The binder covers a surface of a Limosilactobacillus DUF739 family protein that is formed by the target's N-terminal segment, a central loop, parts of nearby helices and the C-terminal tail. All structures and outcomes here are predictions from models, with no experimental test behind them.

Target sequence: MVYLIFNYDKLKDRMQQLRYNQVSLAKATNIERVTLNQKINNRIMFKQDEILSIANALDIGSDEIGVYFFTLVVKKR

Starting minibinder, 70 residues: SEEEMEELIKGLKELGKAILAGASEKEIAELMNKISKKMRDLIAKEMGLDPEELKDALRLMGKIVAEQEQ

Co-folded model of the target and the binder:
């Protein structure tokens, strides 16, 4: 079970900027649509190869991967 | 567990704070080792990371957590 929750708002913004949705991004990265949806909704974690494939499709530089995929959400009590 | 998550967050925050302050590679390695092996192994397994990729991921998460918390 995955305990880590990430904020993907910047990823979603970049998708919108380049006119991707989850269906077209799934096709461009060869990730199954259902799997992509689960990962964006924090049900399962992205694998490193999936992160690199998405970054390539969205023209995200290696120095930017952190803000797009690793913005960890700190829960408050 | 929430306790393990809280300890992970504390470790990441310390790591990120040190990185932003310009800590040496030795200090960074020591702070990474303070993050429990269980949590490091869990992250590596869940994300499919080799040891160098894990170090990069921990650095990225740490910096972001430190920036969020000041």
């Amino acid at each position: 079970m995955v305990y880590l929750i990430f904020n993907y708002d910047k990823l979603k913004d970049r998708m919108q900027q380049l006119r991707y949705n989850q269906v077209s991004l799934a096709k461009a990265t060869n990730i199954e649509r259902v799997t992509l949806n689960q990962k964006i909704n924090n049900r399962i974690m992205f694998k490193q190869d999936e992160i690199l494939s998405i970054a390539n499709a969205l023209d995200i530089g290696s120095d930017e991967i952190g803000v797009y995929f690793f913005t960890l959400v700190v829960k408050k009590r | 567990s929430e306790e393990e998550m809280e300890e992970l967050i504390k470790g990441l925050k310390e790591l990120g704070k040190a990185i932003l302050a310009g800590a040496s590679e030795k200090e960074i390695a020591e702070l990474m080792n303070k993050i429990s092996k269980k949590m490091r192994d869990l992250i590596a397994k869940e994300m499919g990371l080799d040891p160098e990729e894990l170090k990069d991921a921990l650095r990225l998460m740490g910096k972001i957590v430190a920036e969020q918390e000041q």

Each step makes swaps in the binder and is compared with the baseline, the best design so far.

## Step 1: I9M and M47Q

What happens when I9M in helix 1 accompanies M47Q in helix 3?

Prediction: The pair is predicted to destabilize the complex greatly. Binder I9 lay against target L72 and V74, while M47 met target M45 and F70 and hydrogen-bonded to Q48, backbone to backbone. The variant cannot be placed reliably, so its contacts are unknown.

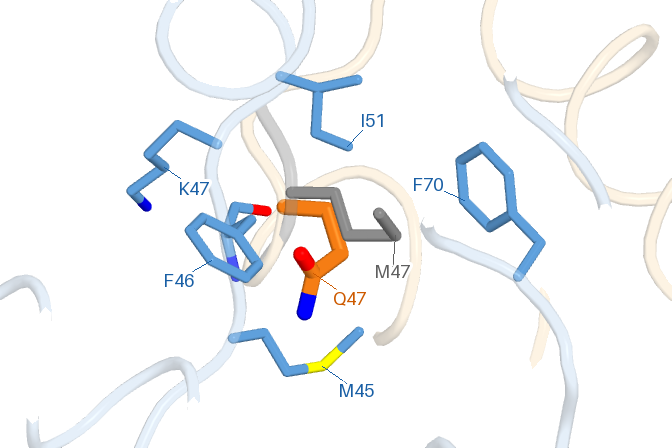
M47Q, overlaid on the earlier pose near target M45 and F70, with the old side chain gray, the new one orange and target residues blue. Throughout, dashed lines are the polar contacts of just the one model drawn; the text counts only contacts that most of the models share.

## Step 2: L60T

Does the smaller, more polar side chain of L60T matter in helix 4?

Prediction: Modelled binding is about the same, and the baseline stands. Threonine touches target G66 and F70 as leucine did, suggesting that the extra bulk is dispensable.

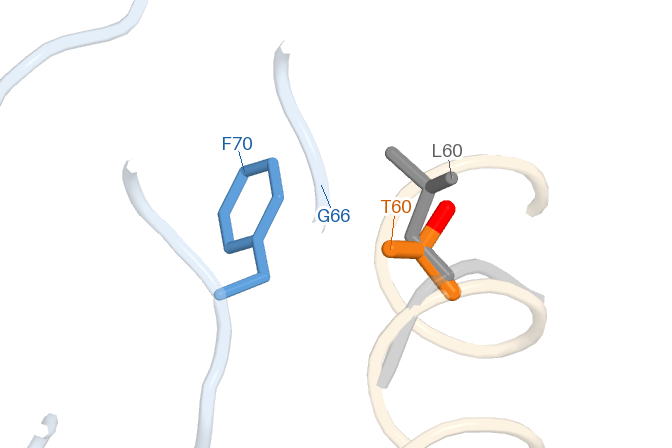
L60T beside target G66 and F70.

## Step 3: I9V and L12K

How does helix 1 take I9V with L12K?

Prediction: This variant is predicted to bind far worse, with no dependable placement. Binder I9 contacted target L72 and V74, and L12 grazed target L72. Shortening one side chain and charging the other may disturb this nonpolar patch or the binder's own fold.

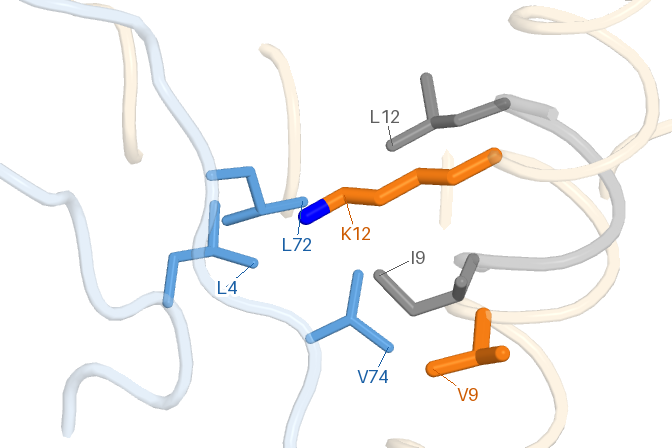
I9V and L12K, overlaid on the earlier pose near target L4, L72 and V74.

## Step 4: I64S

What does I64S do in helix 4?

Prediction: It is predicted to stabilize the complex greatly and enters the baseline. Isoleucine rested against target G66, F70 and T71. Serine instead hydrogen-bonds to the target backbone at F70 and L72, and binder Q68 gains contact with target V74. A small polar group probably suits this stretch of backbone better than a branched hydrocarbon.

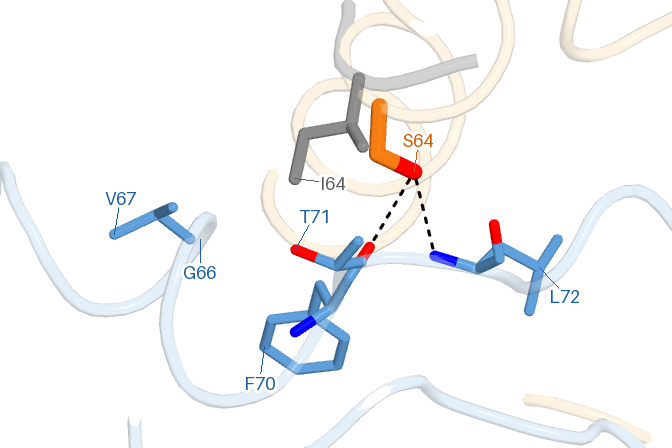
I64S among target G66, F70, T71 and L72.

## Step 5: E53M and E69L

What follows when E53M and E69L remove charges from helix 4?

Prediction: The design is predicted to bind better, and both swaps carry forward. Binder E53 only brushed target Q48, whereas M53 lies against target Q48, L52 and F70. Binder L69 reaches target V74, where glutamate had no stable partner, and binder D50 gains hydrogen bonds to target Q48. Covering nonpolar surface plausibly helps, though neither swap is isolated.

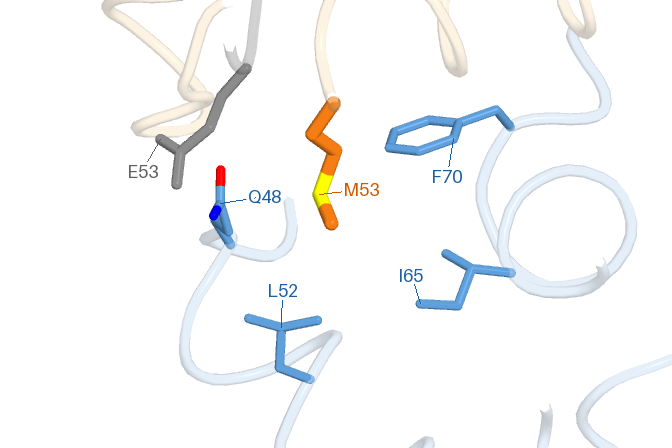
E53M near target Q48, L52 and F70.

## Step 6: L8F and Q68E

How does L8F in helix 1 fare with Q68E in helix 4?

Prediction: Together they are predicted to destabilize the complex. Either residue at binder position 8 merely skims target L4. Binder E68 still touches target V74 but loses glutamine's hydrogen bonds to the L72 and V74 backbone. A likely reason is that a carboxylate, unlike an amide, cannot donate a hydrogen bond.

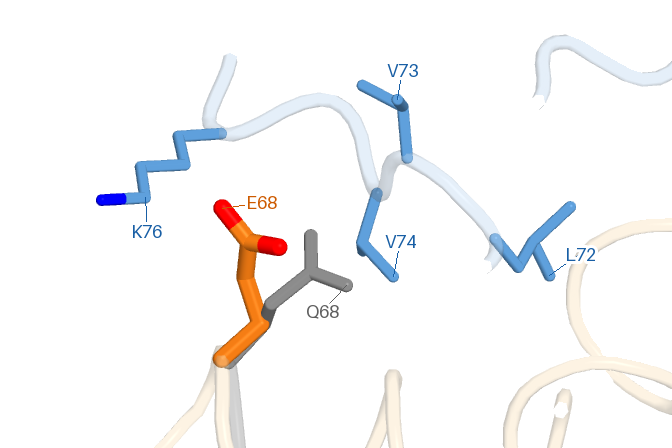
Q68E alongside target L72 and V74.

## Step 7: M61L

What is the effect of M61L, a hydrophobic exchange in helix 4?

Prediction: The variant is predicted to bind far worse. Leucine retains target F6 and L72 and adds F70, but binder I43, E46 and M53 lose target L4, V2 and L52, respectively. The branched side chain may shift the binder where flexible methionine lets it settle.

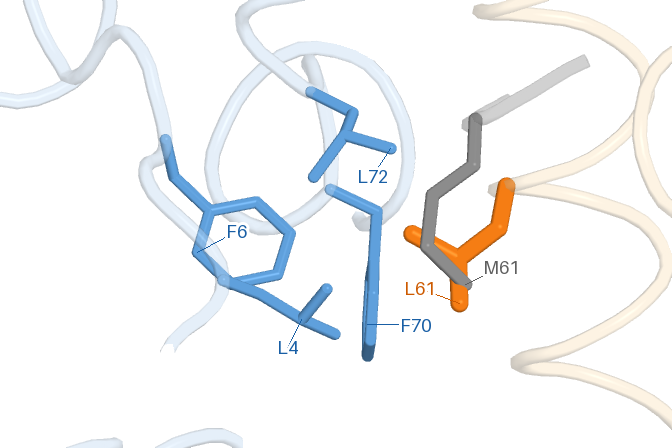
M61L facing target F6, F70 and L72.

## Step 8: E46I and Q68A

What if E46I in helix 3 and Q68A make both sites nonpolar?

Prediction: Worse binding is predicted. Binder I46 preserves contact with target M45 and its backbone hydrogen bond to target K47, but loses target V2. Binder A68 touches target V74 without glutamine's bonds to the tail backbone. Either loss could contribute.

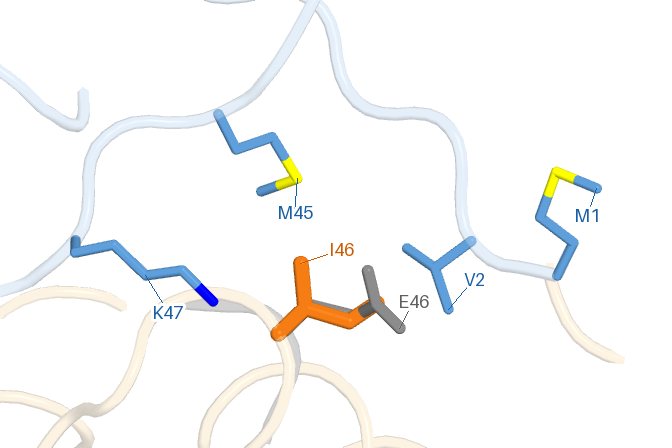
E46I near target V2, M45 and K47.

## Step 9: I9L and S64T

How do the conservative swaps I9L and S64T compare with the baseline?

Prediction: They are predicted to destabilize the complex greatly. Binder T64 stays against target T71 and L72 but lacks serine's hydrogen bond to the L72 backbone, while binder position 9 remains marginal. Threonine's extra methyl may crowd the site, although I9L could share responsibility.

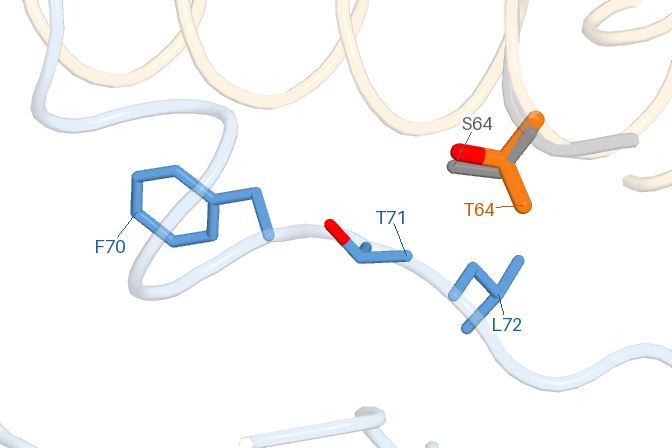
S64T beside target F70, T71 and L72.

## Step 10: M53N

What comes of placing a short amide in helix 4 with M53N?

Prediction: This design is predicted to bind far worse. Methionine spanned target Q48, L52 and F70, whereas asparagine scarcely reaches Q48. Binder D50 also loses its hydrogen bonds to target Q48, so this region appears to give up both nonpolar and polar support.

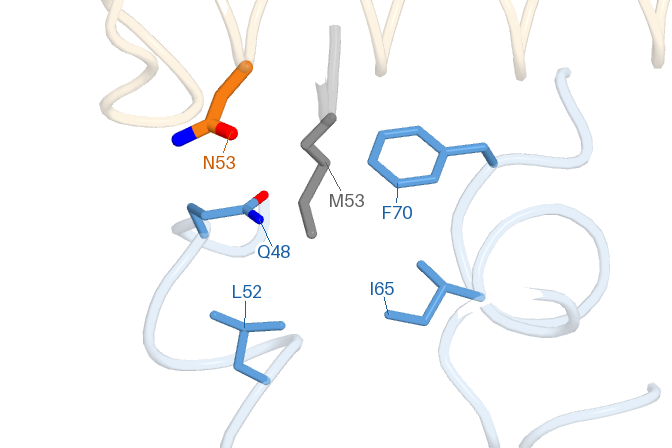
M53N near target Q48, L52 and F70.

## Step 11: L42K and L60T

What results from combining L42K in helix 3 with L60T?

Prediction: The pair is predicted to stabilize the complex and joins the baseline. Binder K42 keeps target V2 but leaves M1, and T60 keeps target G66 and F70 but leaves V67. Meanwhile, binder M53 gains target I65 and binder M61 gains target F70, suggesting a closer fit. L60T alone was neutral on an earlier baseline, which does not settle its role here.

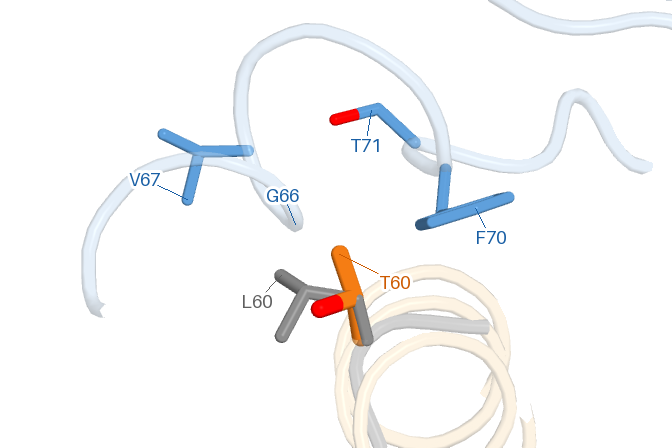
L60T beside target G66, V67 and F70.

## Step 12: E46D and Q68D

How does the interface respond to the aspartates of E46D and Q68D?

Prediction: Far worse binding is predicted. Binder D46 retains the backbone hydrogen bond to target K47 but loses target M1, V2 and M45. Binder D68 hardly meets target V74 and no longer bonds to the tail backbone. Both side chains may simply be too short.

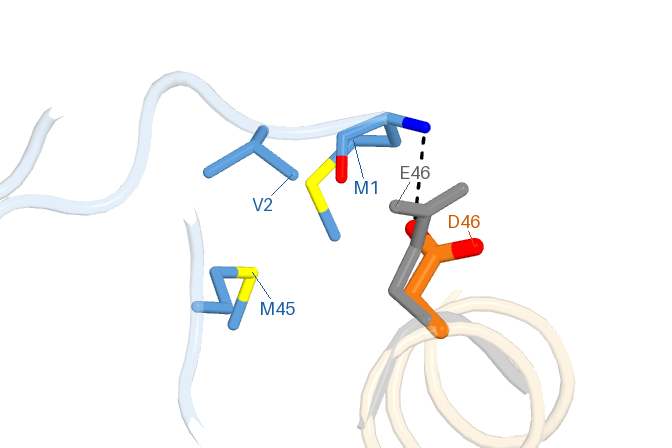
E46D near target M1, V2 and M45.

## Step 13: M61Y and S64N

What happens when M61Y and S64N enlarge side chains on helix 4?

Prediction: The combination is predicted to destabilize the complex greatly. Binder Y61 adds target L4 to methionine's partners, and N64 adds a hydrogen bond to the target L72 backbone, which serine lacks in this baseline. However, binder M5 and I43 lose target L4, and binder L49 loses target F70. The added bulk may displace these neighbors.

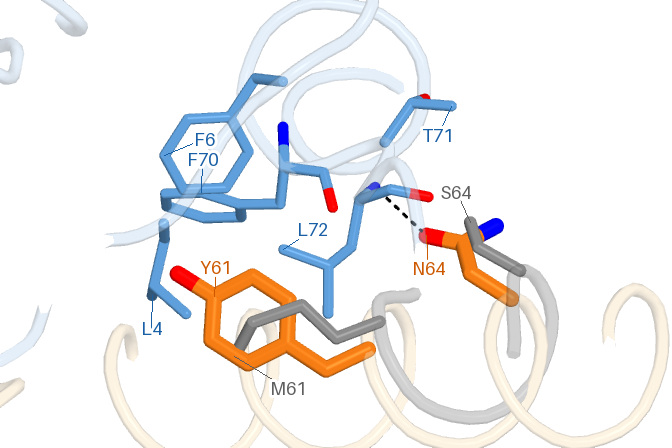
M61Y and S64N among target L4, F6, F70 and L72.

## Step 14: G48T and M53N

How does M53N fare alongside the loop swap G48T?

Prediction: Computed binding is essentially unchanged, so the baseline stays. Binder N53 gives up target L52, I65 and F70 but hydrogen-bonds to Q48. Where glycine made only glancing contact, binder T48 leans on target K47 and bonds to the Q48 backbone. These polar links may offset the loss seen in step 10, though the baseline also differs.

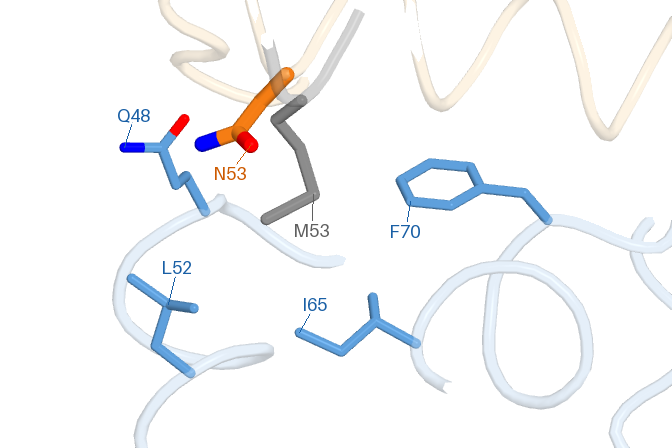
M53N with target Q48, L52, I65 and F70.

## Step 15: L49I and L69V

What do L49I in the loop and L69V in helix 4 change?

Prediction: The variant is predicted to bind far worse. Binder I49 keeps target Q48 but loses F70, and V69 loses leucine's hold on target V74 and K76. Side chains that branch nearer the backbone may lack the necessary reach.

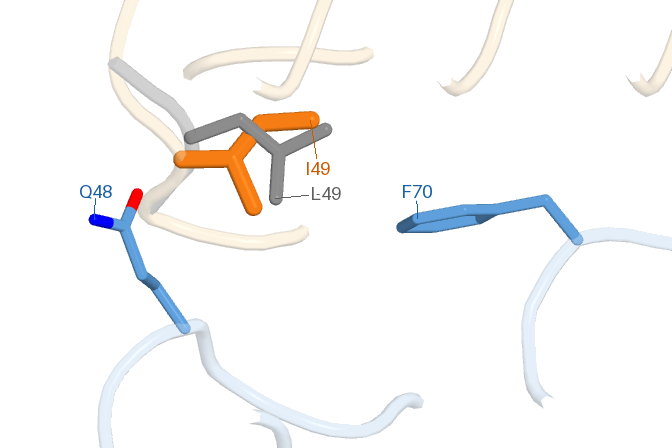
L49I beside target Q48 and F70.

## Step 16: I9V and Q68V

Where do the valines of I9V and Q68V leave the design?

Prediction: They are predicted to destabilize the complex. Binder V9 loses target V74. Binder V68 touches target V74 and K76, but its side chain cannot hydrogen-bond to the tail. This fits the other Q68 replacements, although each came with a second swap.

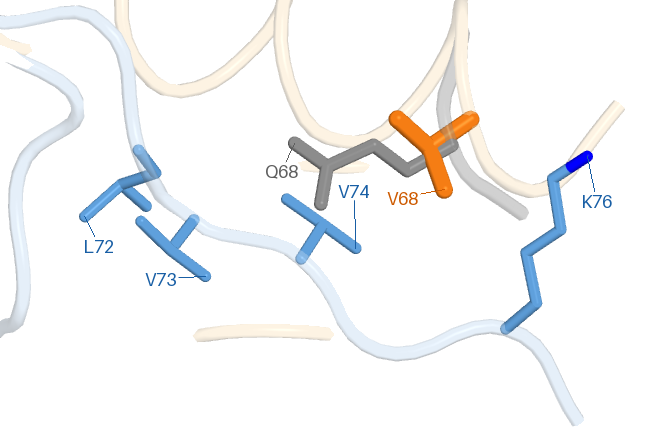
Q68V along target L72, V74 and K76.

## Step 17: M39W

What does the large ring of M39W do in helix 3?

Prediction: Expected binding stays about level, and the swap is not kept. Methionine touched target V2, while tryptophan meets target Y3. Binder K42 also gains Y3, but binder E46 loses target M1, V2 and M45, so gains and losses may cancel.

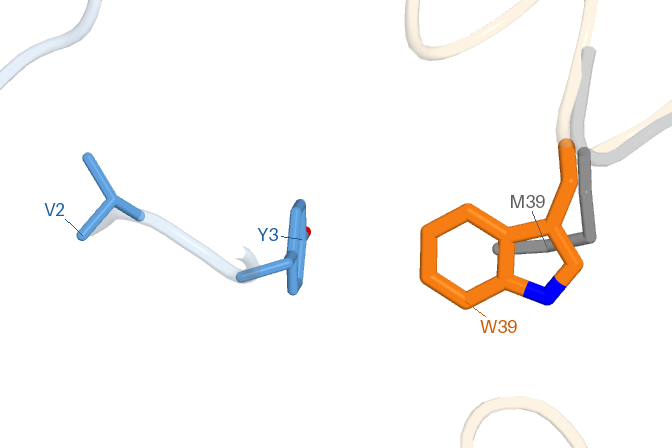
M39W beside target V2 and Y3.

## Step 18: M39Q and M53F

What follows from replacing methionines through M39Q and M53F?

Prediction: The design is predicted to bind about equally well, leaving the baseline in place. Binder Q39 loses target V2. Binder F53 retains target Q48, L52 and F70 and trades I65 for I51, suggesting room for an aromatic ring.

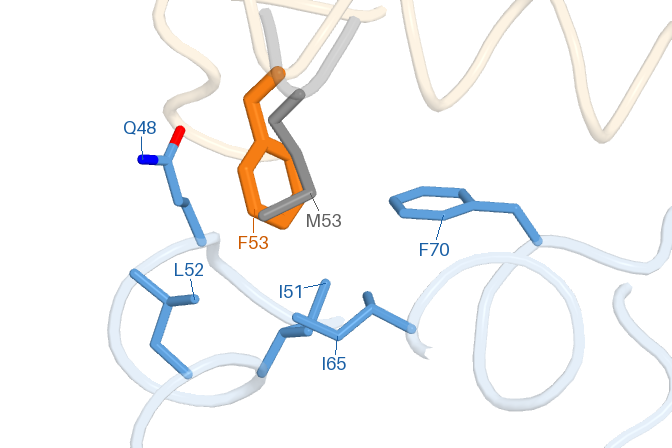
M53F among target Q48, I51, L52 and F70.

## What the predictions favor

The best design comes from step 11. It carries L42K, E53M, L60T, I64S and E69L, has a confidently modelled interface, and is predicted to bind far better than the start.

Final sequence: SEEEMEELIKGLKELGKAILAGASEKEIAELMNKISKKMRDKIAKEMGLDPEMLKDALRTMGKSVAEQLQ

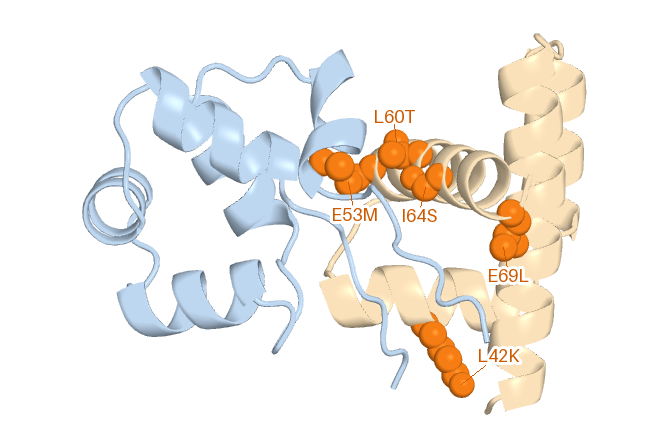
The final complex, with the target pale blue, the binder pale orange and side chains that differ from the start as orange spheres.

Along the target's tail, the predictions favor a small serine at binder position 64 and a glutamine at 68 that can hydrogen-bond to backbone, with binder L69 covering target V74. Around target F70, they favor flexible methionine at binder position 61 and a sizable nonpolar side chain at 53, supported by binder M47 and L49. Threonine suffices at 60. Binder E46, M47 and D50 supply hydrogen bonds to target K47 and Q48, while binder position 39 appears tolerant.

The predictions argue against isoleucine at binder position 64, leucine at 61, and asparagine at 53 without compensating contacts. Less directly, because the swaps came in pairs, they discourage replacing Q68, shortening E46, moving the branch point at 49 and 69, or disturbing binder I9, L12 and M47.